The target was a DNA-binding transcriptional regulator of the ArsR family, from Streptomonospora.

Target sequence: MLTSEQRLAAIQRLGRALADPTRCRLLLALLEGPDYPAHLAEQLGLTRQNVSNHLACLRECGLVATTARGRQVSYQLVDAALVHALEDLLRVVWGVAQEHLPPGETTPVAAG

Starting minibinder sequence: GIVEGFRALSLADQKELADRAERRLGPRSAIVIAARGYYMIRKQGQNPEPSARKLLRALAELPDEAREFEALLREVQ

In silico complex, binder last:
């Protein structure tokens, strides 16, 4: 059972992980499934070192796990529960943003 | 193959298969993570084909788990 201090620390660690755009892009890529740092770097247009540094941070935050695959290390979201949690967060955050937009705001503004 | 069969399932059947696979293989299985990712991305109306490629790789890397996933696929079909 987590204490109030442990709960606060855990949610703050999650917040720090999610505040960086590169780490968010990595989490979204890993939502698609396990992958390797070299492929993630190529896919996202980042250096391998940059990707590896951010993946290490995500691992230290408890959001990703690793599996050795020969000489390579595969990264994945730590648990299927995190796949659900990220999708739920996206749905909640998007839903709140939509509430602050006018309904049917898809009509282009005519040039003037 | 296994990925083609999974791709062809209804959204509800993909969820059911992912749920069964999680119970059988555990929530940390690479196959489960990729299958769940496919389902969730498809549910959001996004393109899940990158997940299909990652599922294919996970199945190739984990043949014992792949056999179990295939058996579950046949049950859901």
């Amino acid at each position: 059972m987590l204490t109030s201090e442990q709960r606060l620390a855990a949610i703050q660690r999650l917040g720090r992980a999610l505040a960086d755009p590169t780490r968010c892009r990595l989490l979204l890529a890993l939502l698609e499934g396990p992958d390797y740092p070299a492929h993630l770097a190529e896919q996202l247009g980042l250096t391998r070192q940059n990707v590896s540094n951010h993946l290490a941070c995500l691992r230290e935050c408890g959001l990703v796990a690793t599996t050795a695959r020969g000489r390579q290390v595969s990264y994945q979201l730590v648990d299927a529960a995190l796949v659900h949690a990220l999708e739920d967060l996206l749905r909640v955050v998007w839903g709140v943003a939509q509430e602050h937009l006018p309904p049917g705001e898809t009509t282009p503004v005519a040039a003037g | 193959g296994i990925v083609e069969g999974f791709r062809a399932l209804s959204l509800a059947d993909q969820k059911e298969l992912a749920d069964r696979a999680e119970r059988r293989l555990g929530p940390r299985s690479a196959i489960v993570i990729a299958a769940r990712g496919y389902y969730m991305i498809r549910k959001q109306g996004q393109n899940p084909e990158p997940s299909a490629r990652k599922l294919l790789r996970a199945l190739a890397e984990l043949p014992d788990e792949a056999r179990e996933f295939e058996a579950l696929l046949r049950e859901v079909q």

All structures and outcomes described here were computed, and none was tested by experiment.

The first trial made the substitution I41Y in the binder's third helix, where I41 rested against the target's E32. In this variant, the binder's predicted hold on the target was weaker. Y41 kept the E32 contact and also reached the target's L31. The extra contact brought no benefit, perhaps because a broad aromatic ring fitted this spot less well than a compact aliphatic side chain.

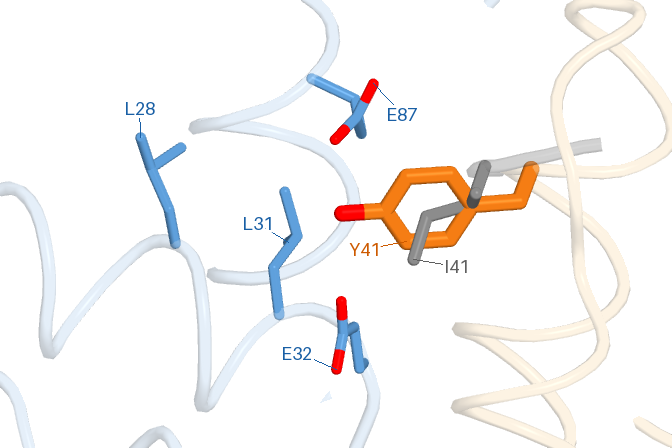
I41Y with target residues L28, L31, E32 and E87, showing the old side chain in gray, the new one in orange and the target's residues in blue. Only one of the repeated predictions is pictured each time, with dashes for its possible hydrogen bonds; the text follows the consensus of the predictions, so the two can differ.

The next trial, I33V, shortened a side chain in the same helix that lay against the target's D79, A80 and V83. The predicted effect on binding was negative. V33 touched Q76 and D79 but no longer reached A80 or V83. The binder's P27 also lost its packing against D79, and its R57 lost a hydrogen bond to the backbone of the target's P34. Isoleucine's extra carbon probably helped fill a nonpolar patch and seat the neighboring residues.

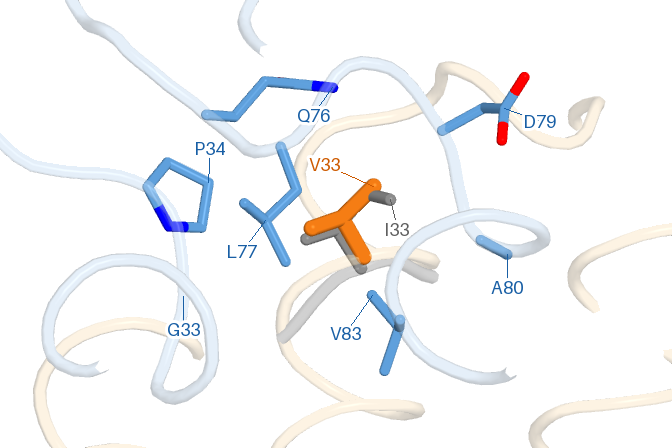
I33V with target residues G33, P34, Q76, L77, D79, A80 and V83.

R28K exchanged one positive residue for another in the loop before the binder's third helix. R28 formed a backbone hydrogen bond to the target's Q76 and a salt bridge with D79. The computed verdict on binding was favorable, and this variant became the running best. K28 made the same interactions as the arginine, so the contacts did not explain the gain.

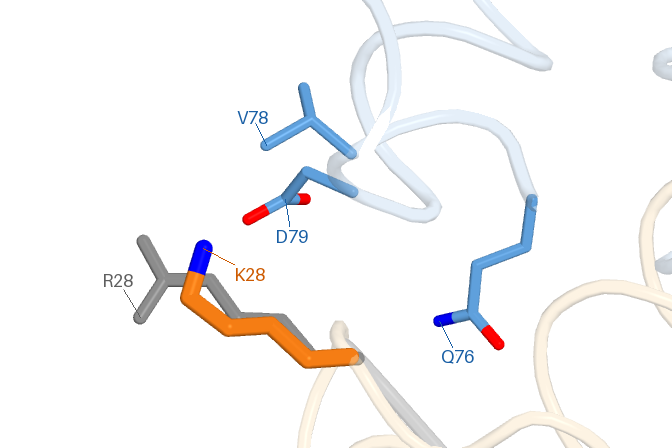
R28K with target residues Q76, V78 and D79.

A30T enlarged a residue in the binder's third helix that only grazed the target's P34, R69 and Q76. Predicted binding strength was far lower than for the running best. T30 pressed against P34 and Q76, and the binder's K54 also gained contact with P34. Threonine branches close to the backbone and is less suited to helices than alanine, so it may have crowded a narrow gap or strained the helix.

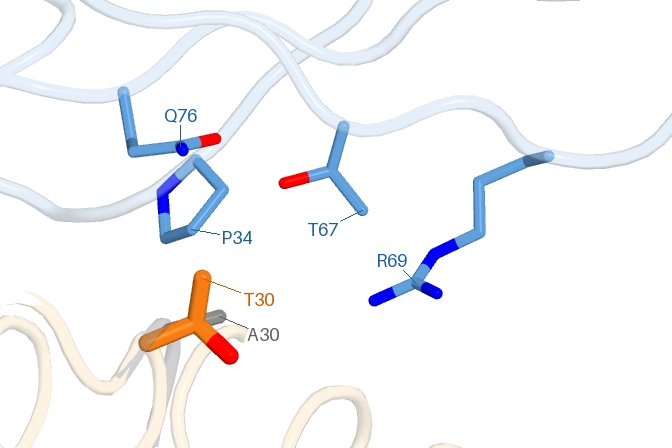
A30T with target residues P34, T67, R69 and Q76.

S29N altered a binder loop residue that had only slight contact with the target's Q76. There was reason to expect that it made binding neither stronger nor weaker, and serine stayed. N29 had no lasting contact with the target. Elsewhere, the binder's M40 lost contact with V83, and its K54 lost a hydrogen bond to the backbone of G33. Position 29 appeared to contribute little directly.

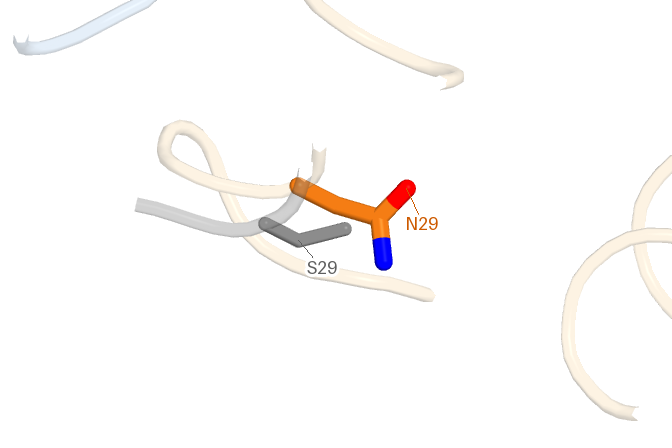
S29N, with no target residue near enough to be drawn.

E61W replaced a glutamate in the binder's fourth helix that hydrogen-bonded to the target's Y36 and lay against R69, forming a salt bridge with it. The variant's modelled hold on the target was much weaker. W61 lay against R69, Q72 and S74 without those polar interactions, and the bond from the binder's K54 to the target's G33 disappeared. The large, rigid ring probably fitted poorly on this polar surface.

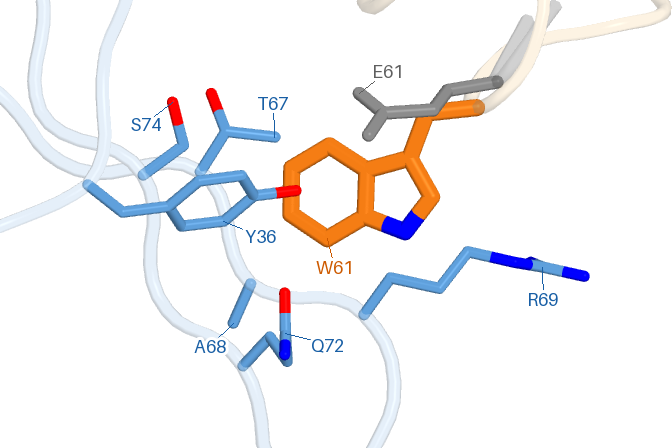
E61W with target residues Y36, T67, A68, R69, Q72 and S74.

P50R changed a proline, also in the fourth helix, that rested against the target's E32. The computed effect on binding was positive, and the substitution was carried forward alongside R28K. R50 retained the E32 contact and extended to the target's Q43. A long, positively charged side chain plausibly suited this site because it could cover more surface while complementing the negative charge of E32.

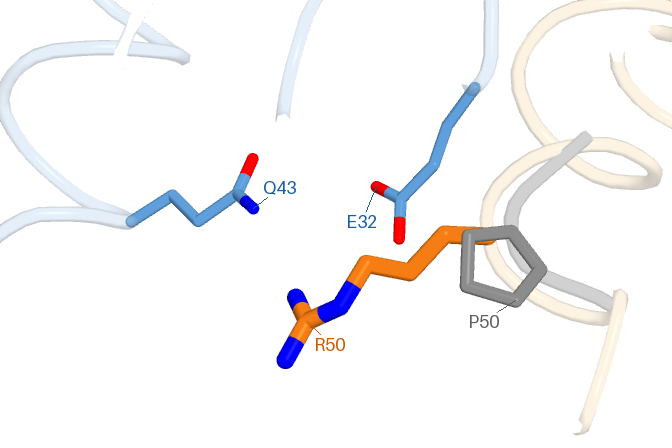
P50R with target residues E32 and Q43.

L62N put a polar residue in the loop after the binder's fourth helix, where leucine brushed the target's R69. The predicted verdict on binding was neutral, so L62 remained. N62 hydrogen-bonded to R69, and the binder's E61 added a backbone hydrogen bond to the same residue. Such bonds must compete with water, which may be why they brought no net gain.

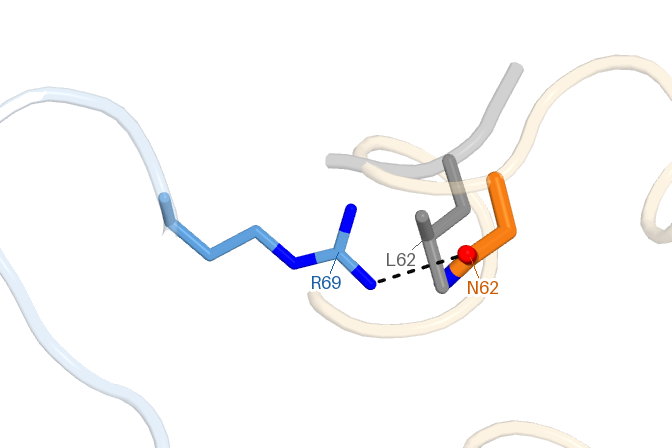
L62N with target residue R69.

M40I introduced a branched side chain in the binder's third helix, where methionine contacted the target's H84 and E87. Predicted binding strength was about level with the running best, and methionine was retained. I40 touched L31, V83 and E87 but not H84. In this setting, one set of packing contacts seemed to have been traded for another of similar value.

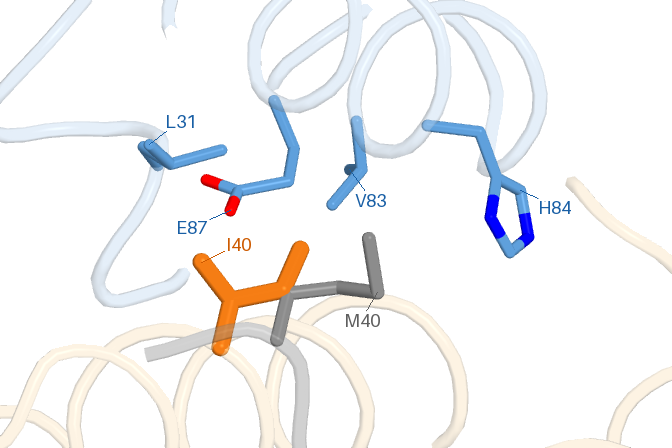
M40I with target residues L31, V83, H84 and E87.

R36W lay one helical turn away, where the binder's arginine rested against the target's V83 and H84 and hydrogen-bonded to H84. There was reason to expect that it made binding stronger, and W36 joined the running best. The tryptophan contacted H84 alone, without the hydrogen bond, and the binder's K54 lost its bond to the backbone of G33. Fewer interactions thus accompanied a better prediction, possibly because a broad aromatic surface suited the histidine ring better than a flexible, charged chain did.

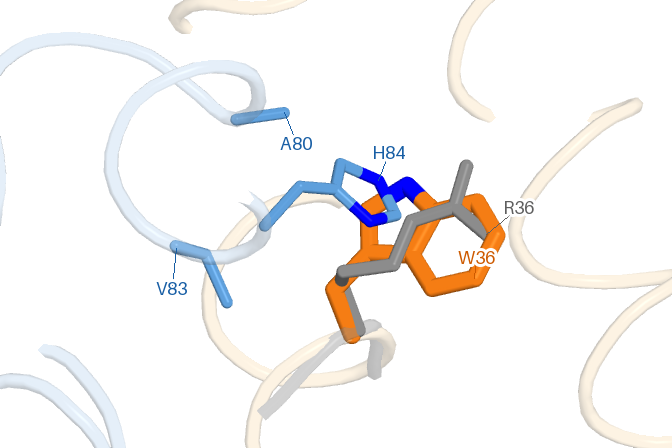
R36W with target residues A80, V83 and H84.

M40I was then tried on the design containing W36, in which M40 still touched the target's H84 and E87. The binder's predicted hold was stronger, and the substitution was kept. I40 sat against V83 and E87, while the binder's K54 regained its bond to G33 and its L62 settled against R69. With W36 covering H84, isoleucine may have been better placed to take over the V83 contact that R36 had supplied. A substitution that had been neutral became useful once its neighbor changed.

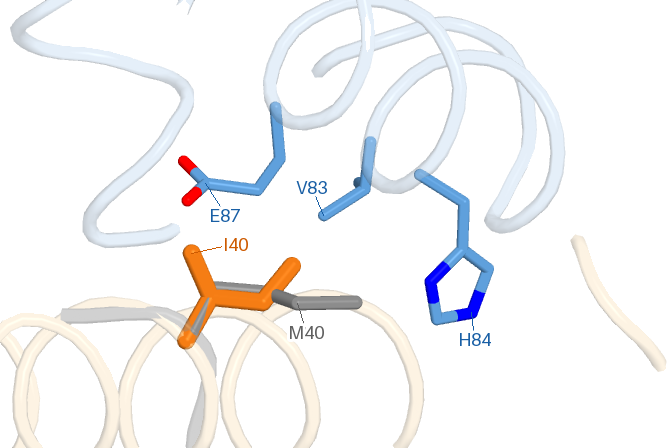
M40I with target residues V83, H84 and E87.

L62Q changed the binder's loop leucine, which now lay against the target's R69. The modelled effect on binding was negative. Q62 made only glancing contact with R69. It apparently gave up leucine's packing without forming the hydrogen bond that asparagine had made on an earlier design.

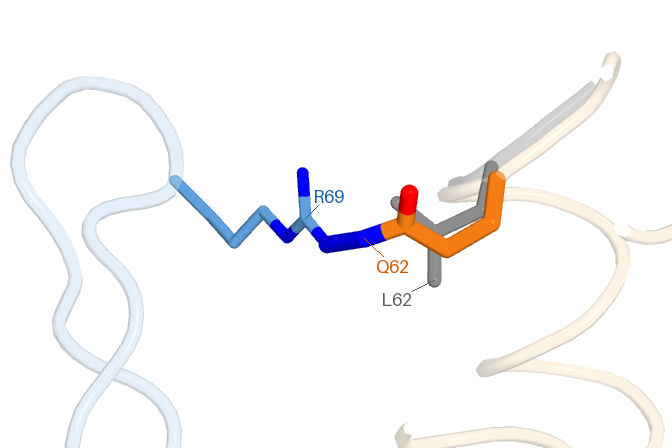
L62Q with target residue R69.

S51Y enlarged a serine in the binder's fourth helix that hydrogen-bonded to the backbone of the target's E32. The computed verdict on binding was strongly unfavorable. The variant could not be placed reliably on the target, so its contacts were unknown. A serine that reaches the target's backbone must sit very close to it, and there was probably no room for a tyrosine ring.

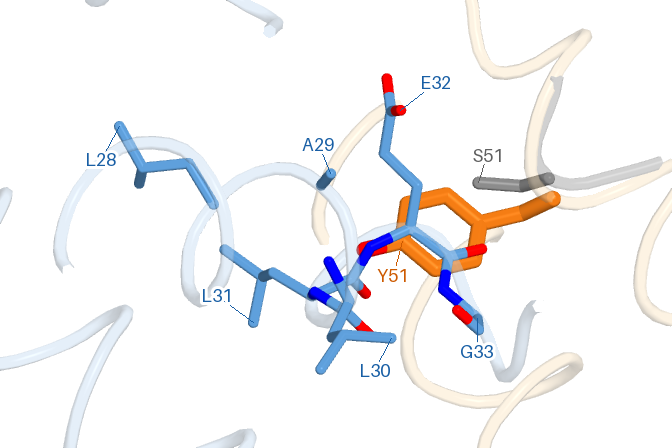
S51Y laid onto the earlier design's pose, with target residues L28, A29, L30, L31, E32 and G33.

E61M returned to the binder glutamate that hydrogen-bonded to the target's Y36 and formed a salt bridge with R69. Predicted binding strength was about level with the running best, and E61 stayed. M61 spread across Y36, T67, A68, Q72 and S74. The binder's A34 and K54 gained contact with the target's P34, and K54 formed a salt bridge with E32 but lost its bond to G33, while L62 lost contact with R69. Flexible packing could apparently compensate for the missing charge, suggesting that tryptophan's difficulty had been its bulk or shape.

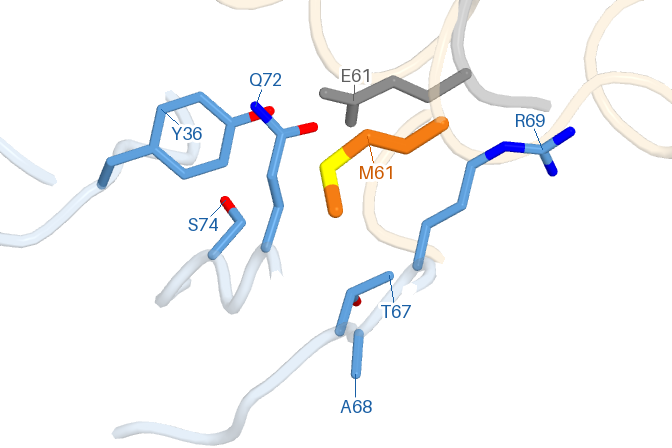
E61M with target residues Y36, T67, A68, R69, Q72 and S74.

G37L added a side chain to the binder's third helix, where glycine just skimmed the target's L31 and E32. There was reason to expect that it made binding far weaker. No dependable arrangement of the complex emerged. Glycine probably allowed the helix to approach the target closely, in which case leucine would have pushed the two surfaces apart.

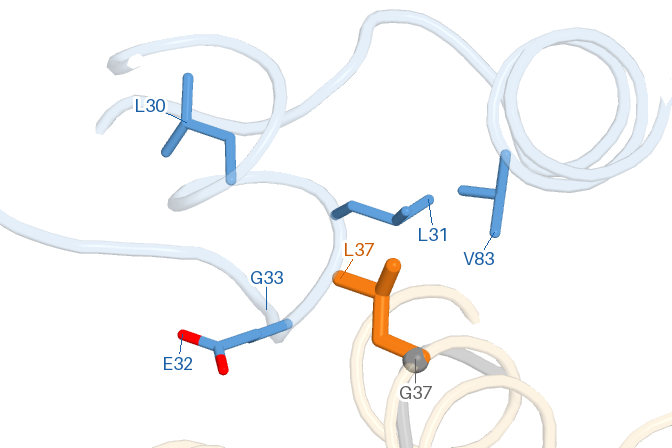
G37L laid onto the earlier design's pose, with target residues L30, L31, E32, G33 and V83.

I40E put a negative charge at the binder position that rested against the target's V83 and E87. The variant's predicted hold on the target was much weaker. The binder adopted a different pose, with E40 hydrogen-bonding to the target's S74. Methionine and isoleucine had both offered a nonpolar surface here, whereas glutamate likely suited neither the hydrophobic V83 nor the negatively charged E87.

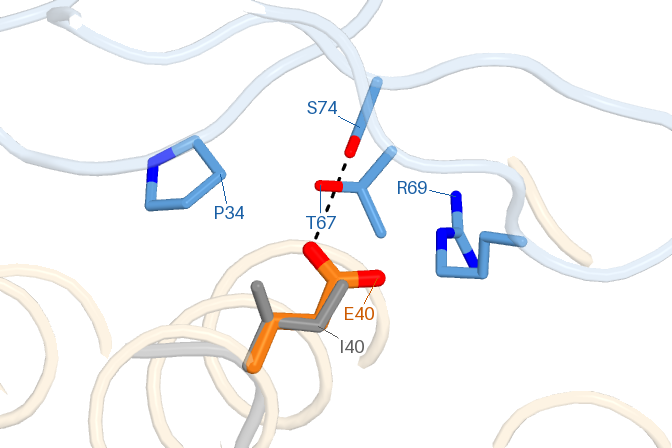
I40E with the old binder laid onto the new pose, showing target residues P34, T67, R69 and S74.

G37A added only a methyl group to the binder glycine beside the target's L31 and E32. The computed effect on binding was strongly negative. As with leucine, the binder's placement was too uncertain to assign contacts. Alanine usually stabilizes a helix relative to glycine, so the likeliest explanation was a lack of space for even this small side chain.

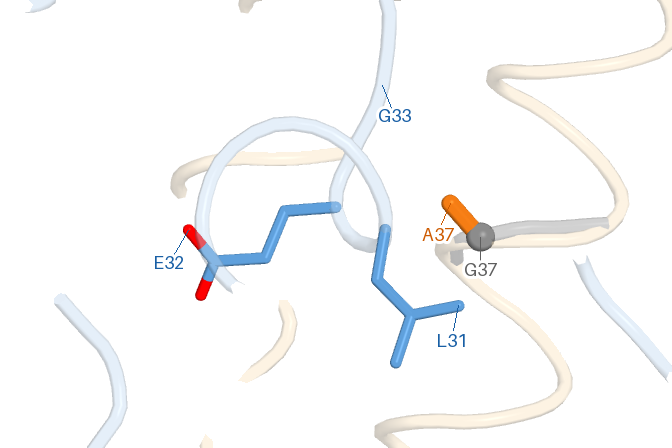
G37A laid onto the earlier design's pose, with target residues L31, E32 and G33.

E61W was tested again on the updated running best, where the binder's E61 still engaged the target's Y36 and R69. The predicted verdict on binding was strongly unfavorable. The pose shifted and W61 had no persistent contact with the target. The binder's I33 lost contact with P34, its Q44 lost a hydrogen bond to E87, and its L62 left R69. The intervening substitutions did not seem to have made the bulky ring any easier to accommodate.

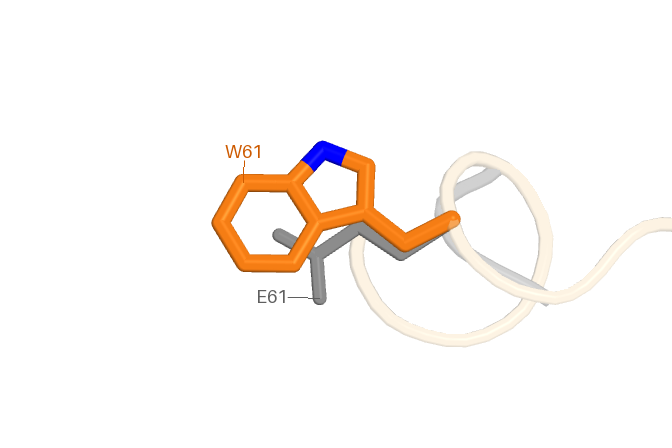
E61W with the old binder laid onto the new pose and no target residue near enough to be drawn.

A34L enlarged an alanine in the binder's third helix that lightly touched the target's E32, G33 and P34. Predicted binding strength was far lower than for the running best. L34 pressed against G33 and P34. The binder gained salt bridges from K28 to D79 and from K43 to E87, along with packing between S51 and E32. However, it lost the I33 contact with P34, the K54 hydrogen bond to A29 and the R57 salt bridge with D35. Leucine probably acted as a wedge against the target's loop and disturbed the surrounding fit.

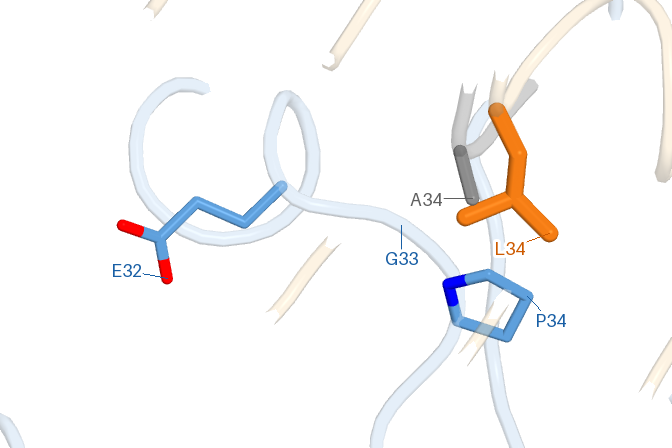
A34L with target residues E32, G33 and P34.

The best design overall carried R28K/R36W/M40I/P50R. It was predicted to bind far better than the starting design, with a confidently modelled interface.

Final sequence: GIVEGFRALSLADQKELADRAERRLGPKSAIVIAAWGYYIIRKQGQNPERSARKLLRALAELPDEAREFEALLREVQ

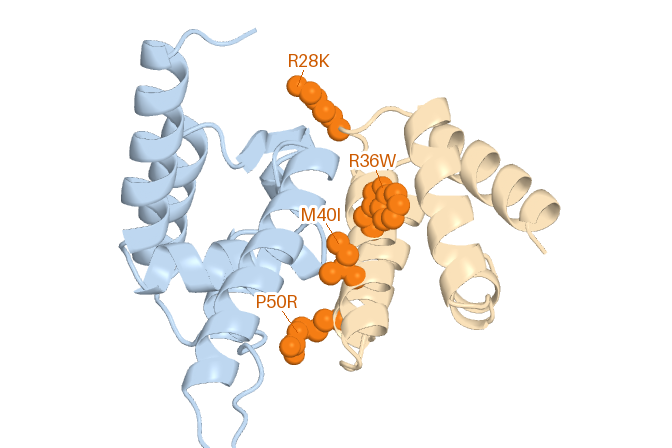
The whole final complex, with the target in pale blue, the binder in pale orange and the side chains that differ from the start as orange spheres.

Against the target's stretch from D79 to E87, the predictions favored nonpolar side chains on the binder's third helix: isoleucine at 33, tryptophan at 36 beside H84 and, with that tryptophan present, isoleucine at 40. Isoleucine was also preferred to tyrosine at 41, beside the target's E32. The binder's Q44 hydrogen-bonded to E87, while its P27 and K28 made backbone hydrogen bonds to A80 and Q76, with lysine preferred to arginine at 28.

Around the target's acidic E32 and D35, the favored design presented positive charge from R50, K54 and R57, although only position 50 among these was varied. The binder's S51, K54 and R57 also hydrogen-bonded to the target's backbone. Near the target's Y36 and R69, glutamate or methionine served at binder position 61, and leucine was preferred to glutamine at 62.

Above all, the predictions favored keeping the binder's A30, A34, G37 and S51 small, since every enlargement tried there was heavily penalized. They also argued against a negative charge at 40, tryptophan at 61 and a shorter side chain at 33. Where the binder passed close to the target's L31 to P34, leaving room appeared to matter more than adding contacts.